Designing a minibinder for a gamma-butyrobetaine hydroxylase-like domain

How can a small helical protein cover a surface where arginines and acidic residues lie among aromatic and aliphatic side chains? It must shield the oily patches from water without burying an unpaired charge. Our target is a gamma-butyrobetaine hydroxylase-like N-terminal domain-containing protein from Hyphomicrobiales, and the binder has 72 residues. All structures and binding outcomes here are computed predictions, not laboratory measurements.

Target sequence: MTALAHALSFDPAVIPDEVRLDARREALMVTWADGRRARFPADTLRLACRCAWCTRARVEGRIPDAFPGIALTGVAMVADYALNLSFSDGHERGIYPFSYLLALAGEPAEHTP

Starting binder: SKKEFLKELLEKVKGGKGAIEEALKEIDWANMSDEEFDKYIDVIDILYMLQFIEDEEEYIKIVDKAIDILED

This is the structural model for those sequences.
Amino acid sequence: MTALAHALSFDPAVIPDEVRLDARREALMVTWADGRRARFPADTLRLACRCAWCTRARVEGRIPDAFPGIALTGVAMVADYALNLSFSDGHERGIYPFSYLLALAGEPAEHTP
Amino acid sequence: SKKEFLKELLEKVKGGKGAIEEALKEIDWANMSDEEFDKYIDVIDILYMLQFIEDEEEYIKIVDKAIDILED
């Protein structure tokens, strides 16, 4: 296990204190216990989806560069480690572990390999 | 078969998280039809989720749940 993976995967501070949608459903607002706050635009989250559908689509070169006008239509807890996010394009399989959300908040949105 | 292939991946990852990244890379997306993908999408999603489960007992339960899904 790498030092980075250990720090991200096993840090209890990755569990948020609060998760909510903004009034226009254009962003997810997350507050962590250590006082960090982040706003994740719906477009950013949709592009960052790691579900099987999106993974296959990326391999096949079918993910667009942007999702203009996309909104969050739902947020649900997955046990105590992730969120399931639903989007206005009908996509609802996205699972976003809290460690993944924390990593997104700490670094600019960059693609990974 | 795709069922047997995915079962082998699940057995590998049941031995520990170290196998998950390689297991995900072994999925041959080009040889999976839309119908096969729809059939197994929940199992594939579980494979991704396993990386984030800290509790060993829960990890094993979820791997076994994925195997049960395949057998249905």

Each candidate is made from the running best, initially the starting binder, and compared with it. Residues belong to the binder unless assigned to the target.

1. What happens when two loop residues change, with W29L and E54P? Result: The predicted effect is about neutral, so the starting binder stays. Trp29 rests against target Thr55, Arg56 and Val59; the smaller leucine gives up the valine but adds a backbone hydrogen bond to the arginine. Position 54 trades target Phe10 for Tyr81. Gains and losses may cancel.

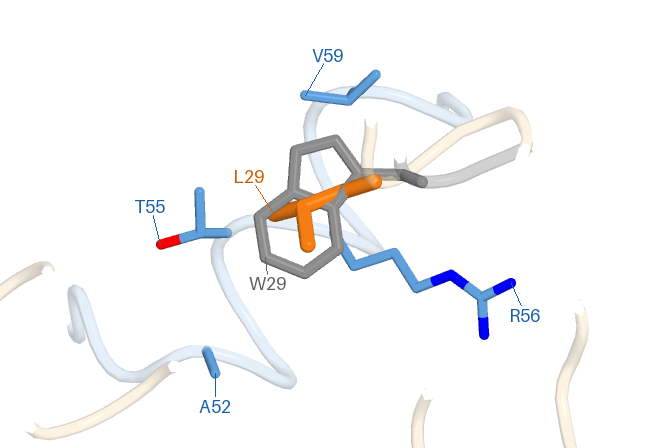
W29L near target Thr55, Arg56 and Val59, with the old side chain gray, the new one orange and target residues blue. Each close-up shows one of several predicted models, with close polar atoms joined by dashes; the discussion ignores those that don't recur across predictions.

2. What if W29L comes with M49I, in helix 3? Result: The pair is predicted to stabilize the complex, and both mutations are carried forward. Leu29 behaves as before, and Ile49 keeps methionine's contact with target Ile95. Elsewhere, Phe52, Ile53 and Glu58 gain contacts with target Arg50, Pro97 and Tyr81, respectively. The stiffer, branched isoleucine may help seat the helix, although neither mutation is tested alone.

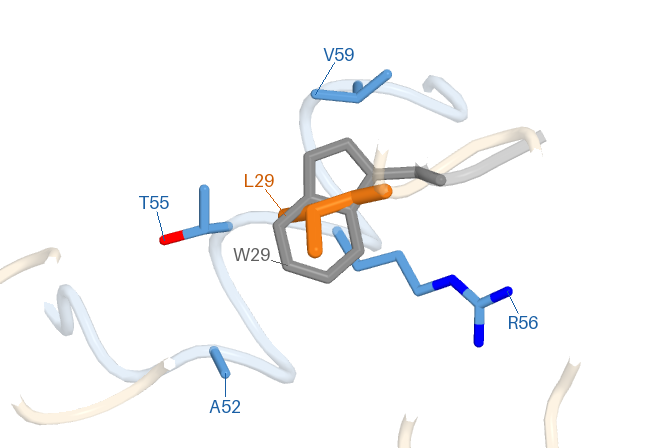
W29L beside target Ala52, Thr55, Arg56 and Val59.

3. How does helix 3 respond to D34K, D45A and F52H? Result: This candidate is inferior by the score. Asp34 and Asp45 lose their salt bridges to target Arg56 and Arg93, and Ala45 cannot accept the hydrogen bond from the backbone of target Ala52. Whereas Phe52 lies against target Arg50, Pro97 and Tyr100, histidine finds no lasting partner. The binder docks differently, and any of these losses could contribute.

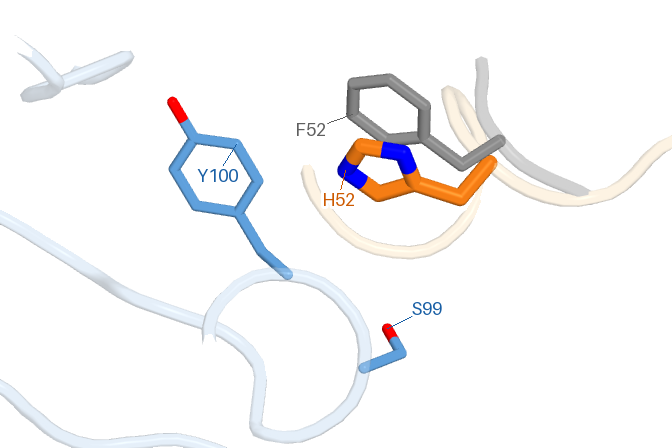
F52H near target Ser99 and Tyr100, with the old binder superimposed on the new pose.

4. What do two aromatic rings do, D42Y in helix 3 and I62F in helix 4? Result: The predicted effect is strongly negative. Tyr42 only grazes target Arg93, where aspartate forms a salt bridge, and Phe62 leaves target Tyr81 to brush Val78. The binder shifts, separating Phe52 from target Arg50 and Ile53 from target Pro97. Lost charge and added bulk are both plausible causes.

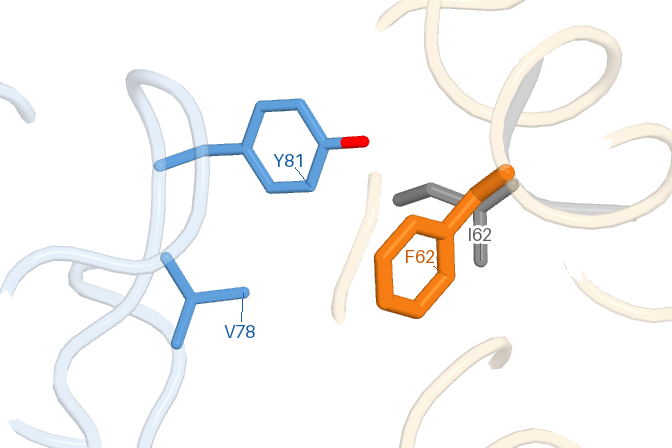
I62F with target Val78 and Tyr81.

5. And L29D together with I62Y? Result: These mutations are predicted to destabilize the complex greatly. In the running best, Leu29 covers target Thr55 and Arg56, and Ile62 meets target Tyr81. The candidate cannot be placed reliably, so its contacts are unknown; perhaps both sites prefer aliphatic side chains to more polar ones.

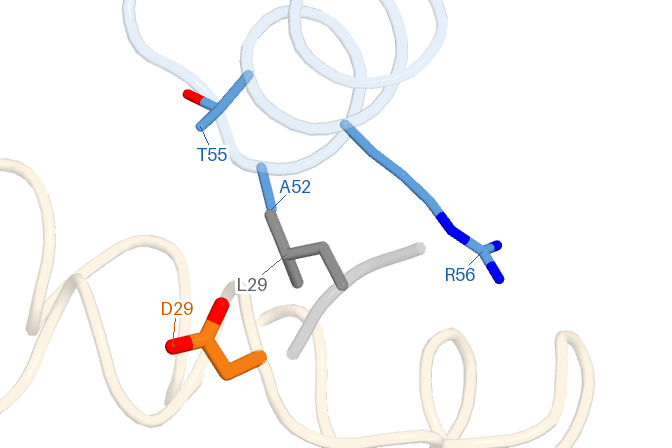
L29D overlaid on the earlier pose, near target Ala52, Thr55 and Arg56.

6. Suppose two acids are replaced, through D45Y and E58N? Result: The candidate is far inferior by the score, with no dependable binding arrangement. Glu58, in helix 4, touches target Tyr81 but sits near target Asp80, so neutralizing it might ease repulsion. Tyrosine, however, cannot reproduce the salt bridge from Asp45 to target Arg93, and may crowd that site.

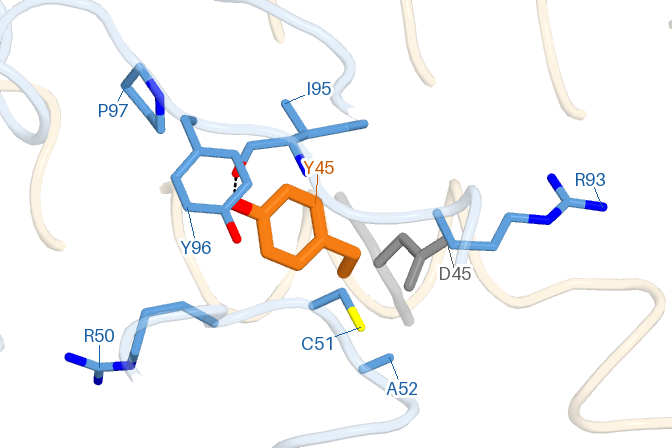
D45Y among target residues including Cys51, Ala52, Arg93 and Ile95.

7. Where do D34A, D55E and E58S lead? Result: Their predicted effect is negative. Ala34 cannot form the salt bridge to target Arg56, and Ser58 exchanges packing against target Tyr81 for a glancing contact with Ser9 on the target. Loop position 55 has no consistent partner before or after, which makes the other two mutations likelier causes.

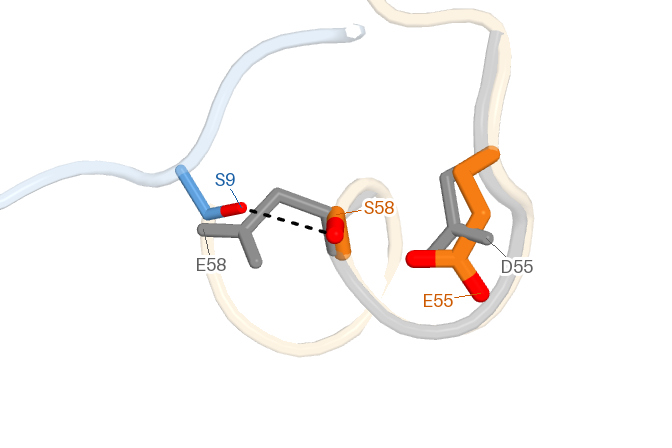
E58S and D55E with target Ser9, the old binder superimposed on the new pose.

8. What follows from restoring tryptophan with L29W, alongside F52Q and I53P? Result: A large destabilization is predicted. Trp29 regains target Val59 but loses the backbone hydrogen bond to target Arg56. Of the partners of Phe52, glutamine keeps only target Pro97, while proline in the following loop abandons the contacts of Ile53 with target Tyr81 and Pro97. This patch probably needs broad nonpolar cover.

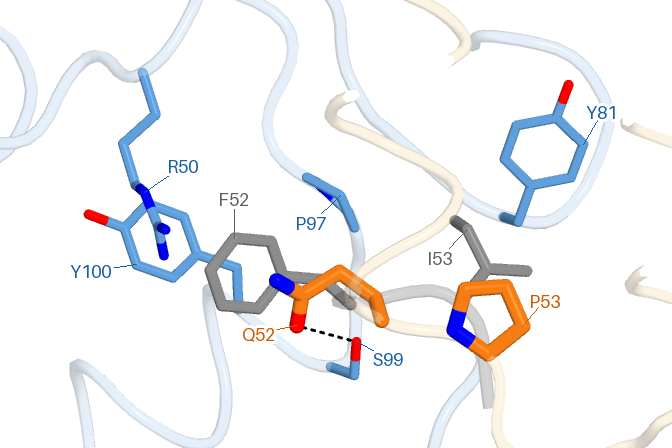
F52Q and I53P with target Arg50, Tyr81, Pro97, Ser99 and Tyr100.

9. How do I44W, D45V and E58R fare? Result: By the score they are far inferior, and the binder's position becomes uncertain. Tryptophan may be too large where Ile44, in helix 3, meets target Ala52, and valine lacks the carboxylate that pairs with target Arg93. Any attraction between Arg58 and target Asp80 appears insufficient to compensate.

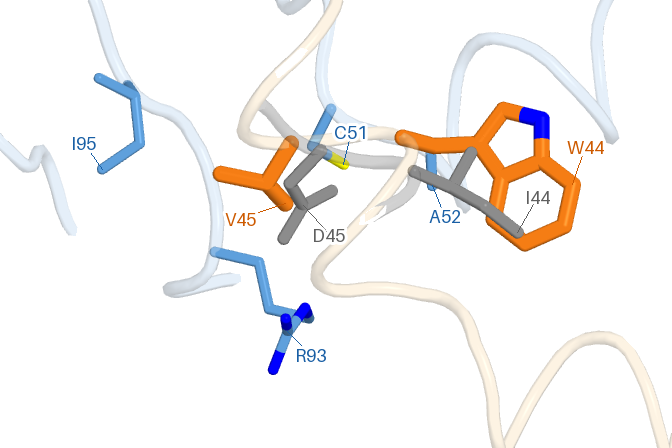
D45V and I44W overlaid on the earlier pose, with target Cys51, Ala52, Arg93 and Ile95.

10. What does Y48Q, in helix 3, do alone? Result: The predicted effect is positive, and this candidate becomes the running best. Tyr48 simply leans on target Thr55. Gln48 keeps that contact, hydrogen bonds to the threonine, and adds packing and a backbone hydrogen bond with target Arg50. The gain belongs to this mutation, probably because a slim, flexible amide fits these polar neighbours better than a ring.

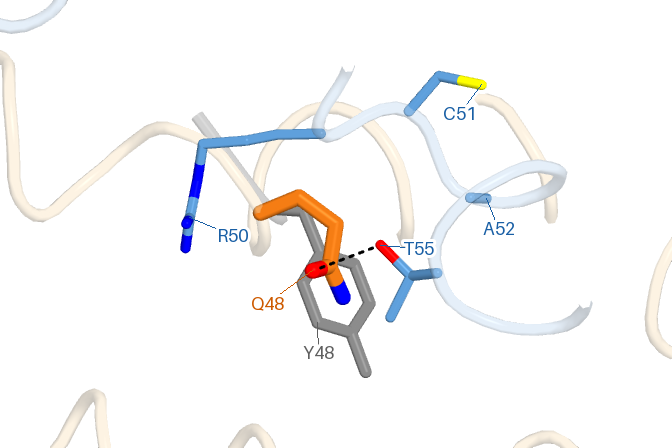
Y48Q beside target Arg50, Cys51, Ala52 and Thr55.

11. What about the nonpolar exchanges I41V and I62M? Result: They are predicted to destabilize the complex. Val41, in helix 3, still reaches target Trp53 and Arg93, though with less bulk. Met62 only skims target Tyr81, against which isoleucine packs, and Ile53 loses target Pro97. Looser packing is a reasonable explanation.

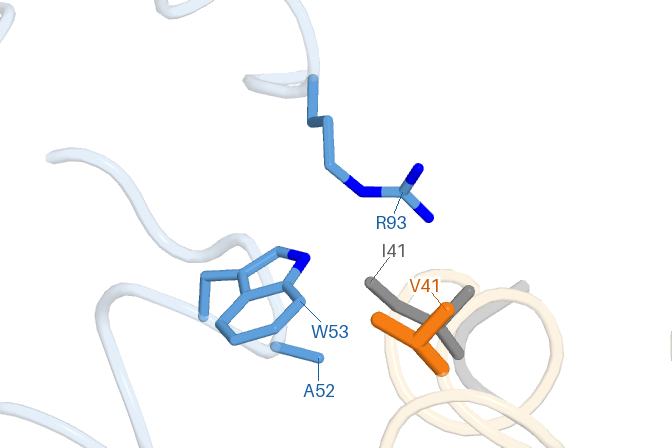
I41V with target Ala52, Trp53 and Arg93.

12. How does the interface take two methionines, D45M and I49M? Result: The predicted effect is severely negative, and no trustworthy placement emerges. Ile49 normally contacts target Ile95 and Pro97, but the starting binder docks with methionine there. Suspicion therefore falls mainly on removing the bonds from Asp45 to target Ala52 and Arg93.

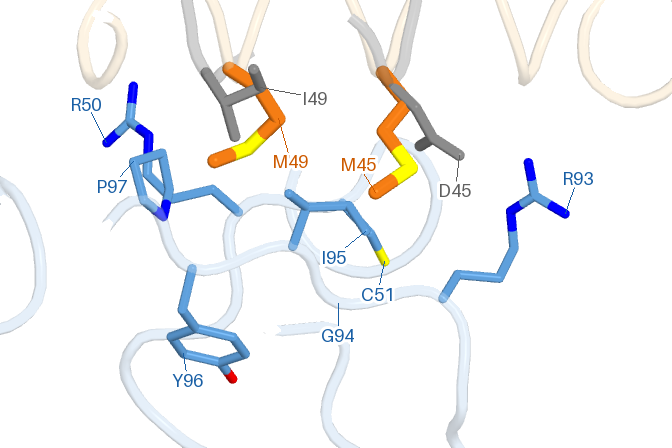
D45M and I49M overlaid on the earlier pose, near target Cys51, Arg93, Ile95 and Pro97.

13. What comes of combining A30G, F37I and D42A? Result: This combination is greatly inferior by the score, and its docking is unresolved. Loop residue Ala30 has only faint contacts to lose. Phe37 in helix 3, however, nestles against target Ala52, Trp53 and Arg56, and Asp42 pairs with target Arg93, so the missing ring or charge probably matters more.

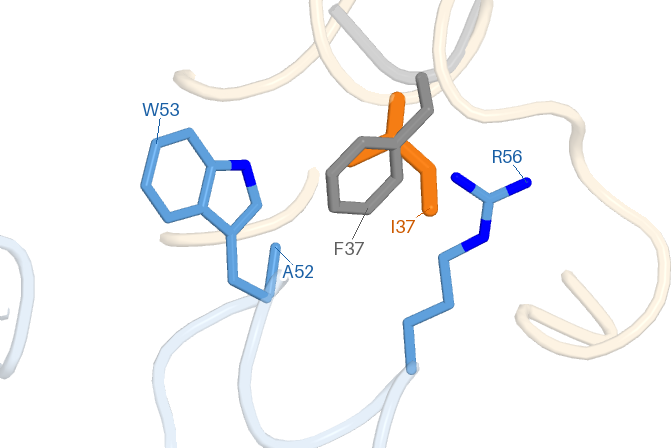
F37I overlaid on the earlier pose, with target Ala52, Trp53 and Arg56.

14. What should we expect from F37Q, Q51M and E58K? Result: They are predicted to destabilize the complex severely, leaving no reliable picture of the new contacts. Gln51, in helix 3, scarcely reaches target Arg50. The likelier costs are removing the ring beside target Trp53 and altering the residue against target Tyr81.

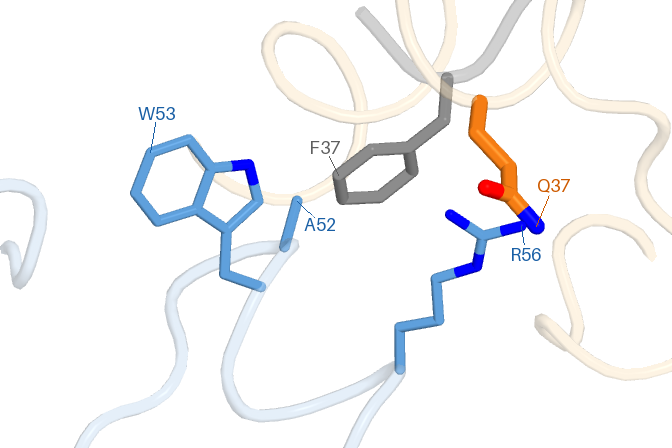
F37Q overlaid on the earlier pose, beside target Ala52, Trp53 and Arg56.

15. And if F37Q comes with Q51E, leaving Glu58 intact? Result: The predicted effect is again strongly negative, with no settled placement. A change at 58 is thus unnecessary for such a loss. The shared removal of Phe37 suggests that target Trp53 and its neighbours favor an aromatic partner, although Q51E could contribute.

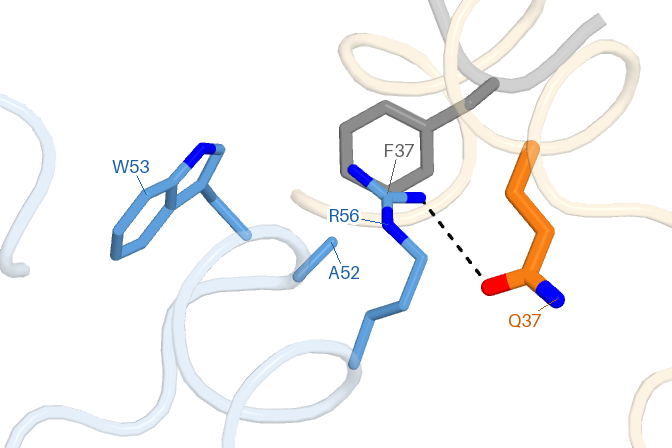
F37Q with target Ala52, Trp53 and Arg56.

16. What happens when I44L swaps one isomer for another? Result: This mutation alone is far inferior by the score. Leu44 still meets target Ala52, but the binder shifts: Gln48 loses its backbone hydrogen bond to target Arg50, and Ile53 parts from target Tyr81 and Pro97. In this setting, different branching may alter how the helix sits.

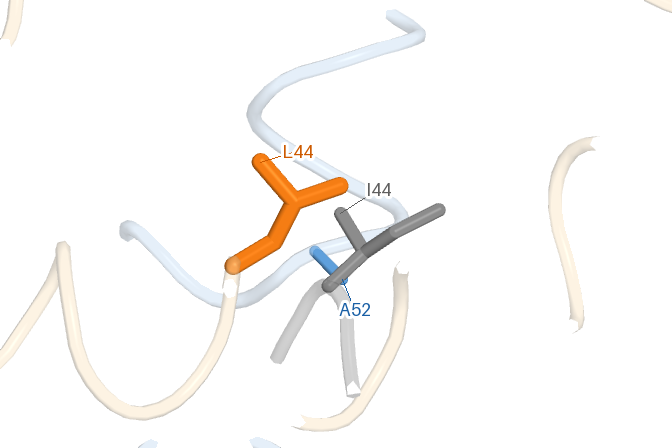
I44L next to target Ala52.

17. What if I44L is accompanied by A30K and I62L? Result: Together they are predicted to stabilize the complex, and all three are kept. Lys30, like alanine, only brushes target Arg56, Val59 and Glu60, though it may attract the glutamate. Leu62 retains target Tyr81, and Leu44 now hardly meets target Ala52. Gln48 gains that alanine but loses its packing on target Arg50 and its hydrogen bond to target Thr55, while Asp55 approaches the like-charged target Asp80. These contacts do not readily explain the gain, but the effect of Leu44 appears to depend on its companions.

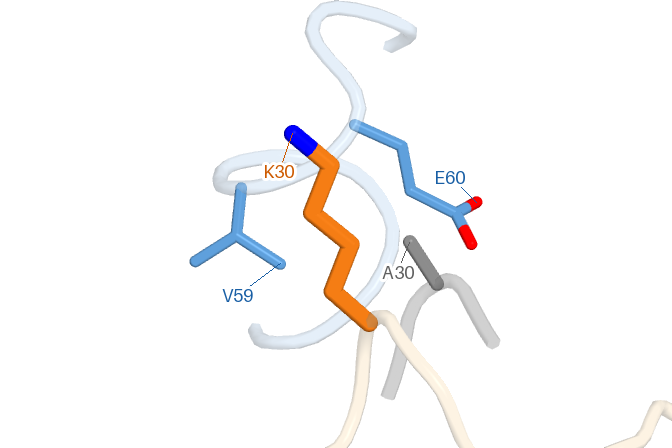
A30K near target Val59 and Glu60.

Candidate 17 is the best overall, carrying W29L, A30K, I44L, Y48Q, M49I and I62L. It is far superior to the start by the score, and its interface is predicted with confidence.

Final binder: SKKEFLKELLEKVKGGKGAIEEALKEIDLKNMSDEEFDKYIDVLDILQILQFIEDEEEYIKLVDKAIDILED

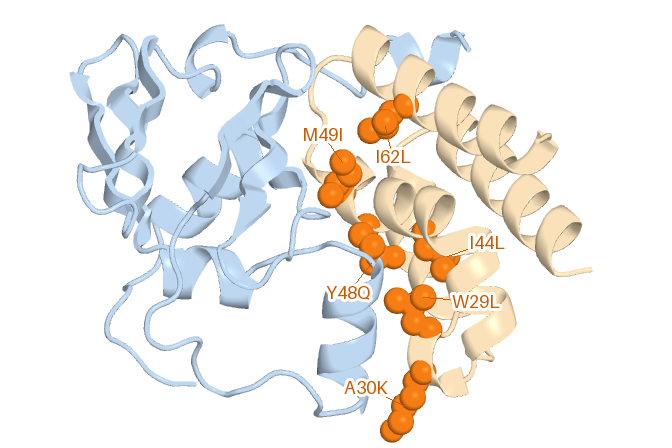
The final complex, with the target pale blue, the binder pale orange and side chains that differ from the start as orange spheres.

What, then, does this target want? The predictions favor an interface carried by helix 3, with acids facing the arginines: Asp34 for target Arg56, and Asp42 and Asp45 for target Arg93. They favor aromatic rings at 37, against target Trp53, and at 52, against target Pro97 and Tyr100. Aliphatic side chains at 29, 41, 49, 53 and 62 complete the packing, the last two on target Tyr81. Most of this rests on combined mutations, whereas the preference for glutamine over tyrosine at 48 is shown directly.

The predictions argue against removing those acids or rings, and against aromatic bulk at 44 or 62. Even an exchange of isomers, as at 44, is best judged together with the rest of the sequence.